# Minibinder mutants against a Bacteroidota antitoxin

The target is an antitoxin from Bacteroidota, or possibly one domain of it.

Target sequence: MAYEEVLTYLQDVLDAIDDMQSCFVGFPNRYDLFENDIMRRCVVERKVEIMGEAINRIRKVDASVVIPNARAIIDTRNRIIHAYDNVQADFLWSLVIRHIPELKKDIECIIADYEEQYNRENNPDFPLG

Starting minibinder, 88 residues: GTPEEEARFREFQAMARPHLEQVLRNARERGDQFTTVVMEASLDKLANADPRNAAAGQKLYRALAASVRHVAPDVSLDGLERAGRVLN

The site on the target is mostly helical. It includes hydrophobic I73, I80, V87, F91, W93 and L95, polar or charged D90, S94, R98 and H99, and loop residues such as N29, N69 and Y84. The binder meets it with helices 2 and 3.

All structures and binding effects here are model predictions, not experimental results. Each mutant is made from the best design so far, called the baseline, and is compared with it.

## A63L

Binder A63, in helix 3, hydrogen-bonds through its backbone to target N86. Given A63L, the mutant is expected to fall short of the baseline in binding, and alanine stays. The mutant cannot be placed reliably on the target, but leucine may be too bulky where the backbone comes so close.

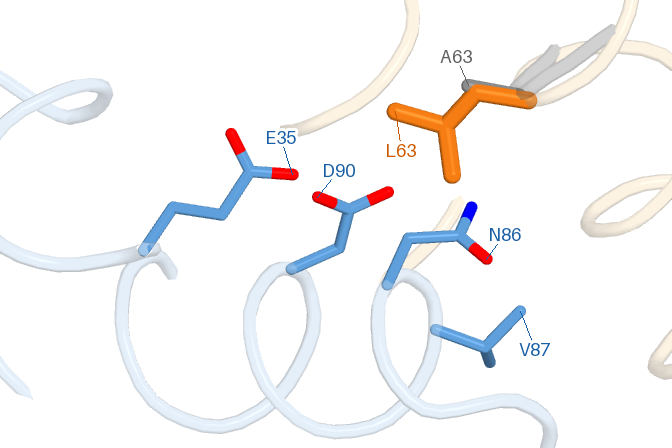
A63L laid onto the baseline pose near target N86, V87 and D90, with the old side chain gray, the new one orange and target residues blue. Throughout, dashed lines are the polar contacts of just the one model drawn; the text counts only contacts that most of the models share.

## D44Q and K45F

In binder helix 2, D44 forms a salt bridge with target R98, while K45 forms one with target D90 and rests against Y31. When the D44Q/K45F mutant is set against the baseline, its predicted binding is inferior, so neither mutation is kept. Its pose is uncertain. Losing both charge pairs is a likely cause, though their shares cannot be separated here.

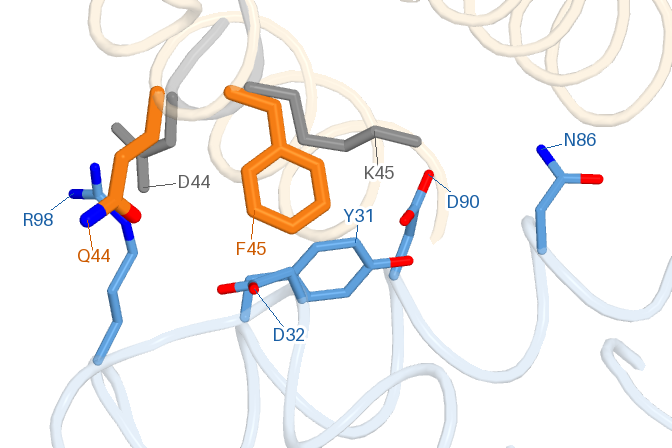
D44Q and K45F laid onto the baseline pose near target Y31, D90 and R98.

## D44Q

D44Q alone removes the binder's charged partner for target R98 and leaves K45 in place. The mutant is modelled as a worse binder than the baseline and is dropped. No dependable structure emerges, but a neutral amide is probably a poor substitute for a carboxylate beside arginine.

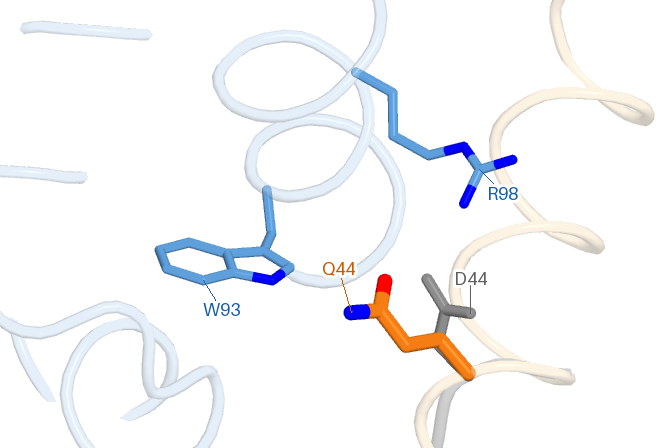
D44Q with target W93 and R98.

## D44H

D44H replaces the same salt-bridging aspartate with an imidazole ring. If we introduce it, the prediction is looser binding, so D44 remains. The geometry is again unresolved. Histidine is mostly neutral, and together with the glutamine result this suggests that the negative charge matters.

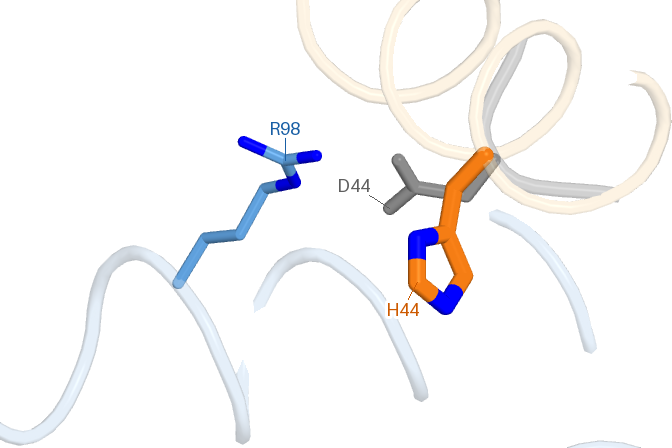
D44H laid onto the baseline pose beside target R98.

## A41Y

Binder A41, in helix 2, lies against target D90. Given A41Y, binding is expected to fall far short of the baseline, and the mutation is discarded. There is no trustworthy pose to inspect, but a tyrosine ring probably cannot fit between the closely spaced helices.

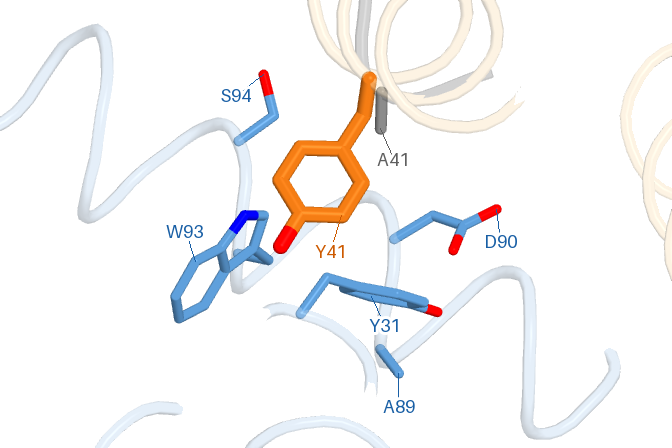
A41Y laid onto the baseline pose among target Y31, D90, W93 and S94.

## Q33H and F34E

In binder helix 2, Q33 touches target N69 and hydrogen-bonds to the A72 backbone, while F34 nestles against target R79, I80 and F91. Set against the baseline, the Q33H/F34E mutant has far inferior computed binding and is not kept. Its placement is unclear. Putting a carboxylate against I80 and F91 could be costly, but the histidine may also contribute.

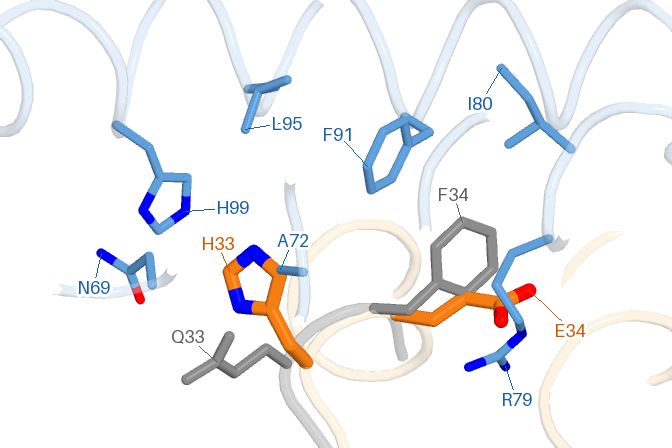
Q33H and F34E laid onto the baseline pose near target N69, A72, R79, I80 and F91.

## F34A and R69Q

F34A removes the binder ring that meets target R79, I80 and F91, and R69Q changes a helix 3 residue that only grazes target Y84. In the model this looks like a worse binder than the baseline, so both are left out. With no reliable pose, lost hydrophobic packing is a plausible explanation, although an effect of R69Q cannot be excluded.

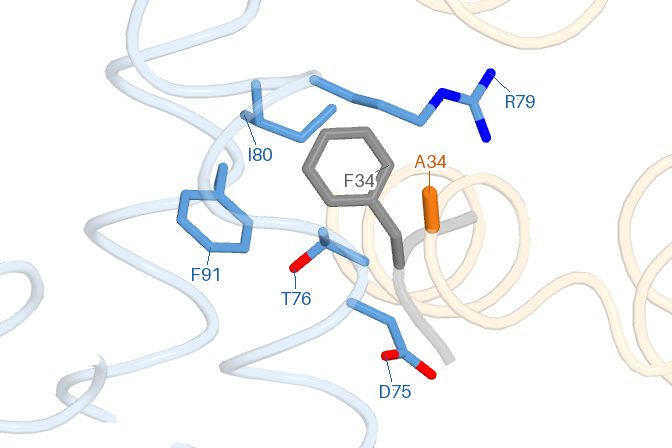
F34A with target T76, R79, I80 and F91.

## Q33W

Q33W puts an indole in place of the binder glutamine that contacts target N69 and the A72 backbone. If we introduce it, we see much tighter predicted binding, and this mutant becomes the baseline. W33 still touches target N69 and A72 and now reaches I73, F91 and L95. Covering this hydrophobic patch apparently outweighs the lost hydrogen bond.

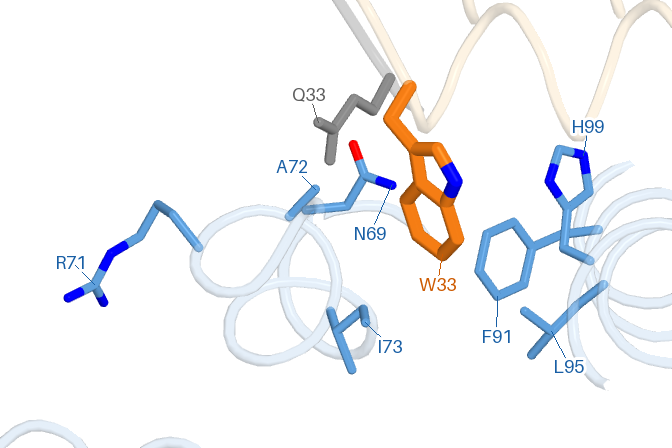
Q33W with target N69, A72, I73, F91 and L95.

## N48Q and A66E

Binder N48, in helix 2, has no consistent target contact, and A66, in helix 3, leans on target Y84. Given N48Q and A66E, the mutant is expected to surpass the baseline in binding, and both are carried forward.

Q48 hydrogen-bonds to target N29 and to the backbones of N29 and Y31. E66 stays against Y84, and binder D44 gains a hydrogen bond to target W93. Glutamine's extra methylene may bring its amide within reach, but the gain can only be assigned to the pair.

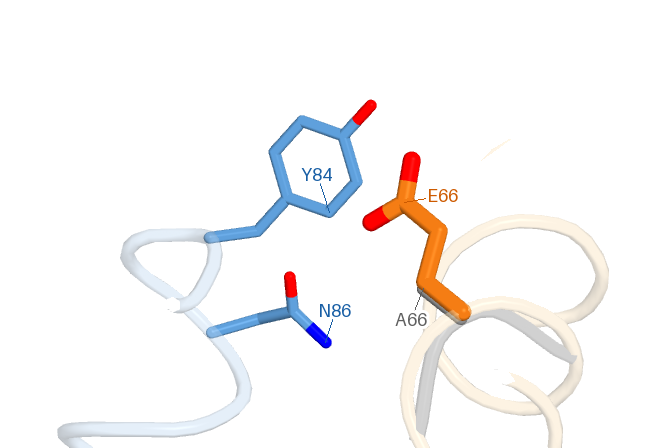
A66E with target Y84 and N86.

## F34M and V38M

On binder helix 2, F34 contacts target R79, I80 and F91, and V38 contacts V87 and F91. Compared with the baseline, the F34M/V38M mutant is about equal in predicted binding and is not adopted.

Both methionines retain those partners, with M34 adding target A72 and M38 adding D90. Elsewhere, binder S67 loses a hydrogen bond to target N86, and H70 loses contact with A83. Flexible hydrophobic side chains seem acceptable here, with gains and losses perhaps cancelling.

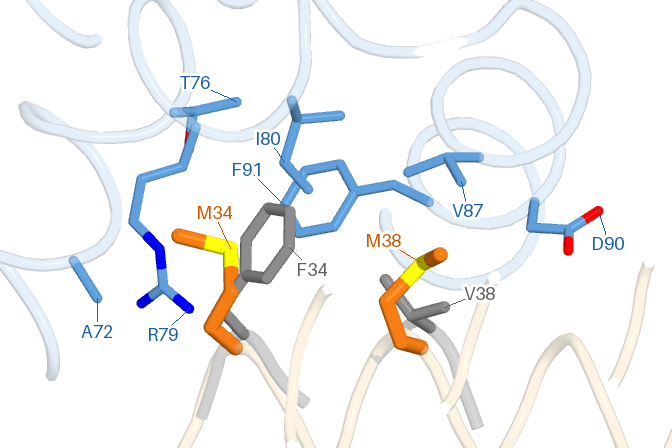
F34M and V38M with target A72, R79, I80, V87, D90 and F91.

## E66R

E66R reverses the charge of the binder residue lying against target Y84. The modelled mutant looks like neither a better nor a worse binder than the baseline, so E66 stays. Arginine also rests on Y84, which suggests that this contact depends little on charge.

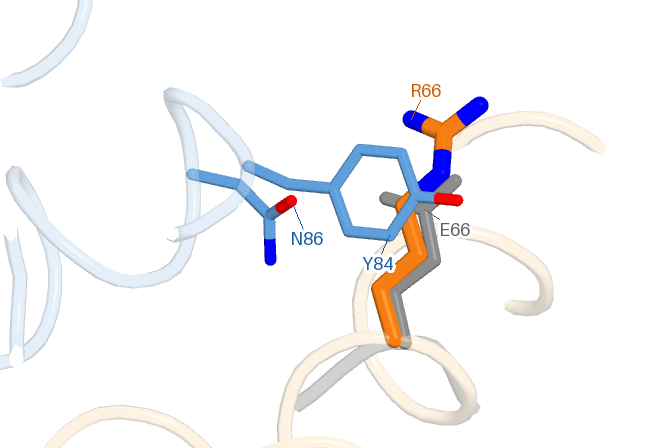
E66R with target Y84 and N86.

## K45Q

Binder K45 lies along target Y31 and pairs with the charge of D90. If we introduce K45Q, computed binding is looser, and lysine is retained. Glutamine preserves the Y31 contact but loses the salt bridge, making that charge pair the likely difference.

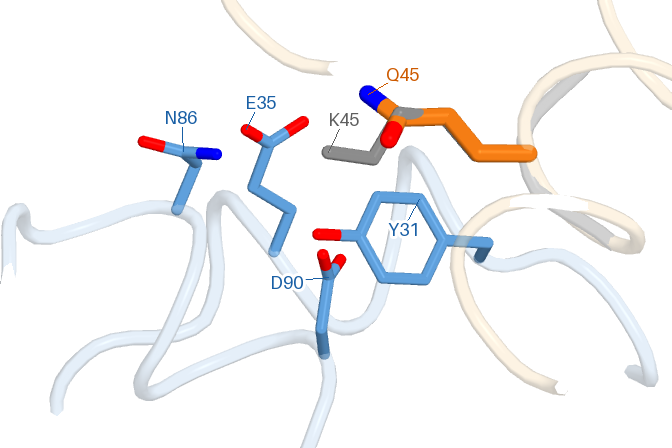
K45Q with target Y31, E35, N86 and D90.

## A41G

A41G deletes the binder methyl group that touches target D90. Given this mutation, the mutant is expected to bind better than the baseline, and it takes over that role.

G41 only brushes target Y31, D90, W93, S94 and R98. Binder D44 now packs against target W93, while H70 loses its hydrogen bond to the R79 backbone. Glycine usually destabilizes helices, but here it may let helix 2 settle closer, consistent with the tyrosine result.

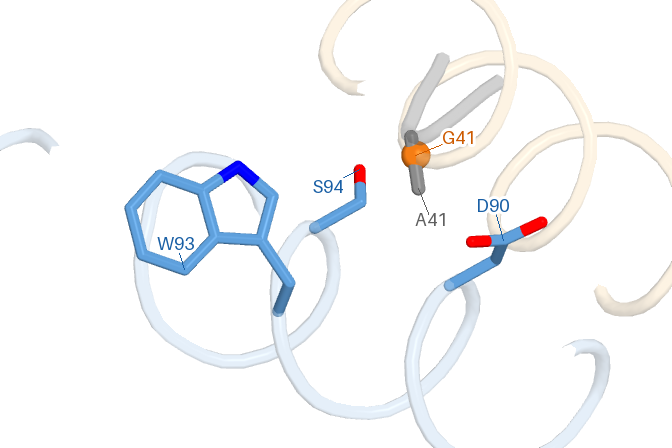
A41G with target D90, W93 and S94.

## D78E

Binder D78, in helix 4, makes no lasting contact with the target. When D78E is set against the baseline, predicted binding is essentially indistinguishable, and aspartate stays. Glutamate finds no steady partner either, as might be expected for a conservative change away from the interface.

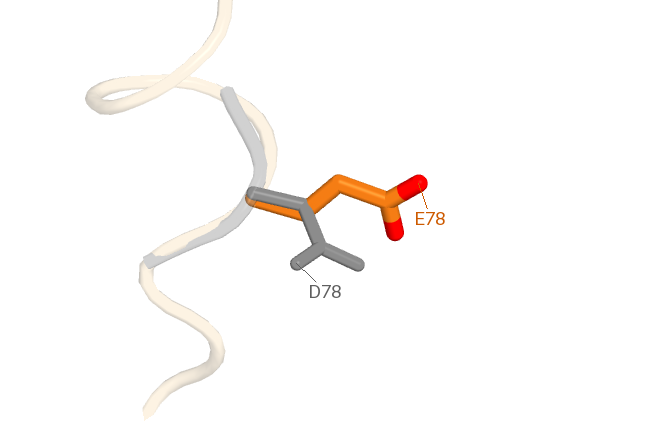
D78E, with no target residue close enough to be drawn.

## S42F

Binder S42, in helix 2, hydrogen-bonds to target D90. The S42F mutant is modelled as a far worse binder than the baseline and is rejected.

The ring presses against target V87 and D90 but cannot supply the hydrogen bond. Binder S67 also loses its bond to D90, and F34 loses contact with target I80. Phenylalanine probably deprives the carboxylate of polar partners while disturbing the nearby packing.

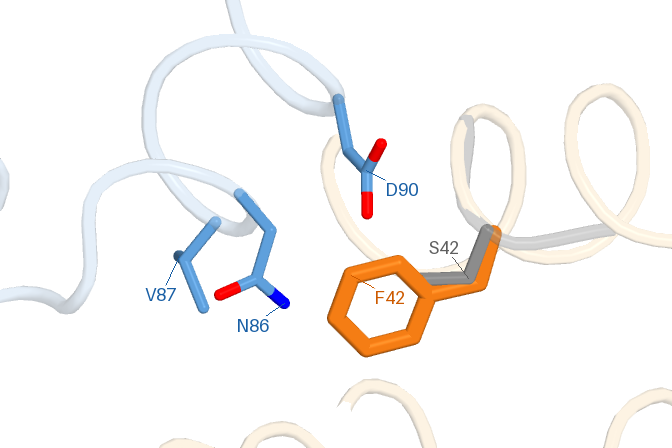
S42F with target N86, V87 and D90.

## G41T

G41T adds a branched side chain where the binder just skims target Y31, D90, W93, S94 and R98. If we introduce it, predicted binding loosens, so glycine remains.

T41 packs against target Y31, D90 and W93 and hydrogen-bonds to the D90 and S94 backbones, and binder W33 gains contact with target H99. However, three binder–target contacts disappear: the S42–D90 and Q48–N29 hydrogen bonds and the D44–W93 packing. Bulk here seems to make local contacts at the expense of the surrounding fit.

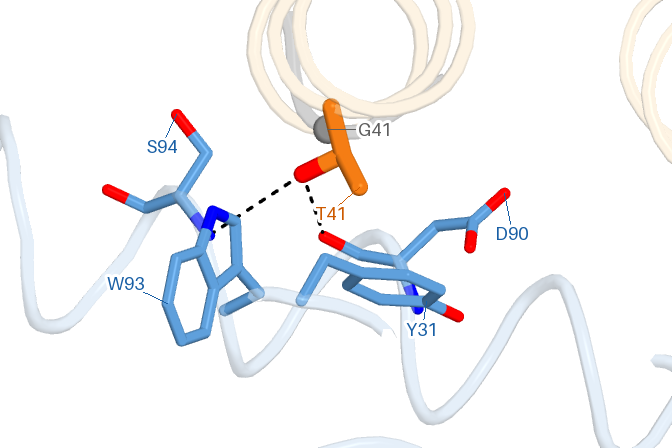
G41T with target Y31, D90, W93 and S94.

## E40W

Binder E40, in helix 2, hydrogen-bonds to target S94 and H99 and sits against R98. Given E40W, binding is expected to fall far below the baseline, and glutamate is kept. The complex cannot be modelled with confidence, but a large indole probably cannot replace a carboxylate among these polar groups.

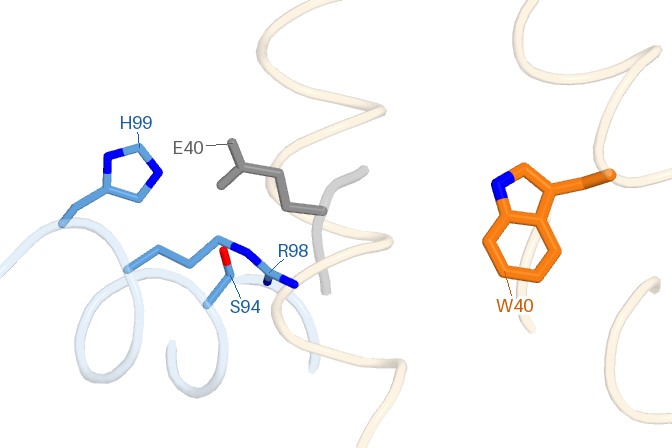
E40W laid onto the baseline pose near target S94, R98 and H99.

## Q33W, A41G, N48Q and A66E together

The best design carries these four mutations. Its predicted binding is far better than that of the starting design, and its interface is modelled with confidence.

Final sequence: GTPEEEARFREFQAMARPHLEQVLRNARERGDWFTTVVMEGSLDKLAQADPRNAAAGQKLYRALAESVRHVAPDVSLDGLERAGRVLN

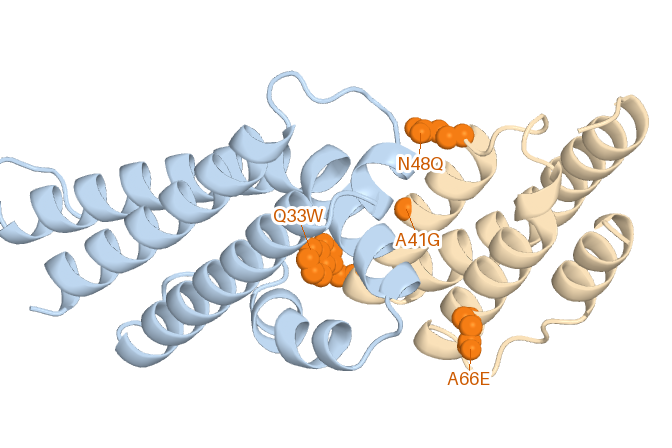
The whole final complex, with the target pale blue, the binder pale orange and the side chains that differ from the start as orange spheres.

The predictions favor a hydrophobic cluster on binder helix 2, with W33, F34, V37 and V38 surrounding target F91. Tryptophan at 33 gives the clearest gain, and methionines at 34 and 38 are tolerated together. Mutants with alanine or glutamate at 34 fare worse, though each carries a second mutation.

Further along that helix, they favor matched polar groups: E40 for target S94 and H99, S42 for D90, and D44 for R98 and W93. Lysine is preferred to glutamine at 45, although only its contact with target Y31 persists in the final model. Binder Q48 reaches target N29 and is favored in combination with E66, where arginine serves about equally well. On helix 3, S67 bonds to target N86 and D90, and H70 rests against A83 and V87.

Where the chains approach closely, the predictions favor small binder residues: glycine at 41, serine at 42 and alanine at 63. They argue against adding bulk at those positions, neutralizing 44 or 45, or placing tryptophan at 40.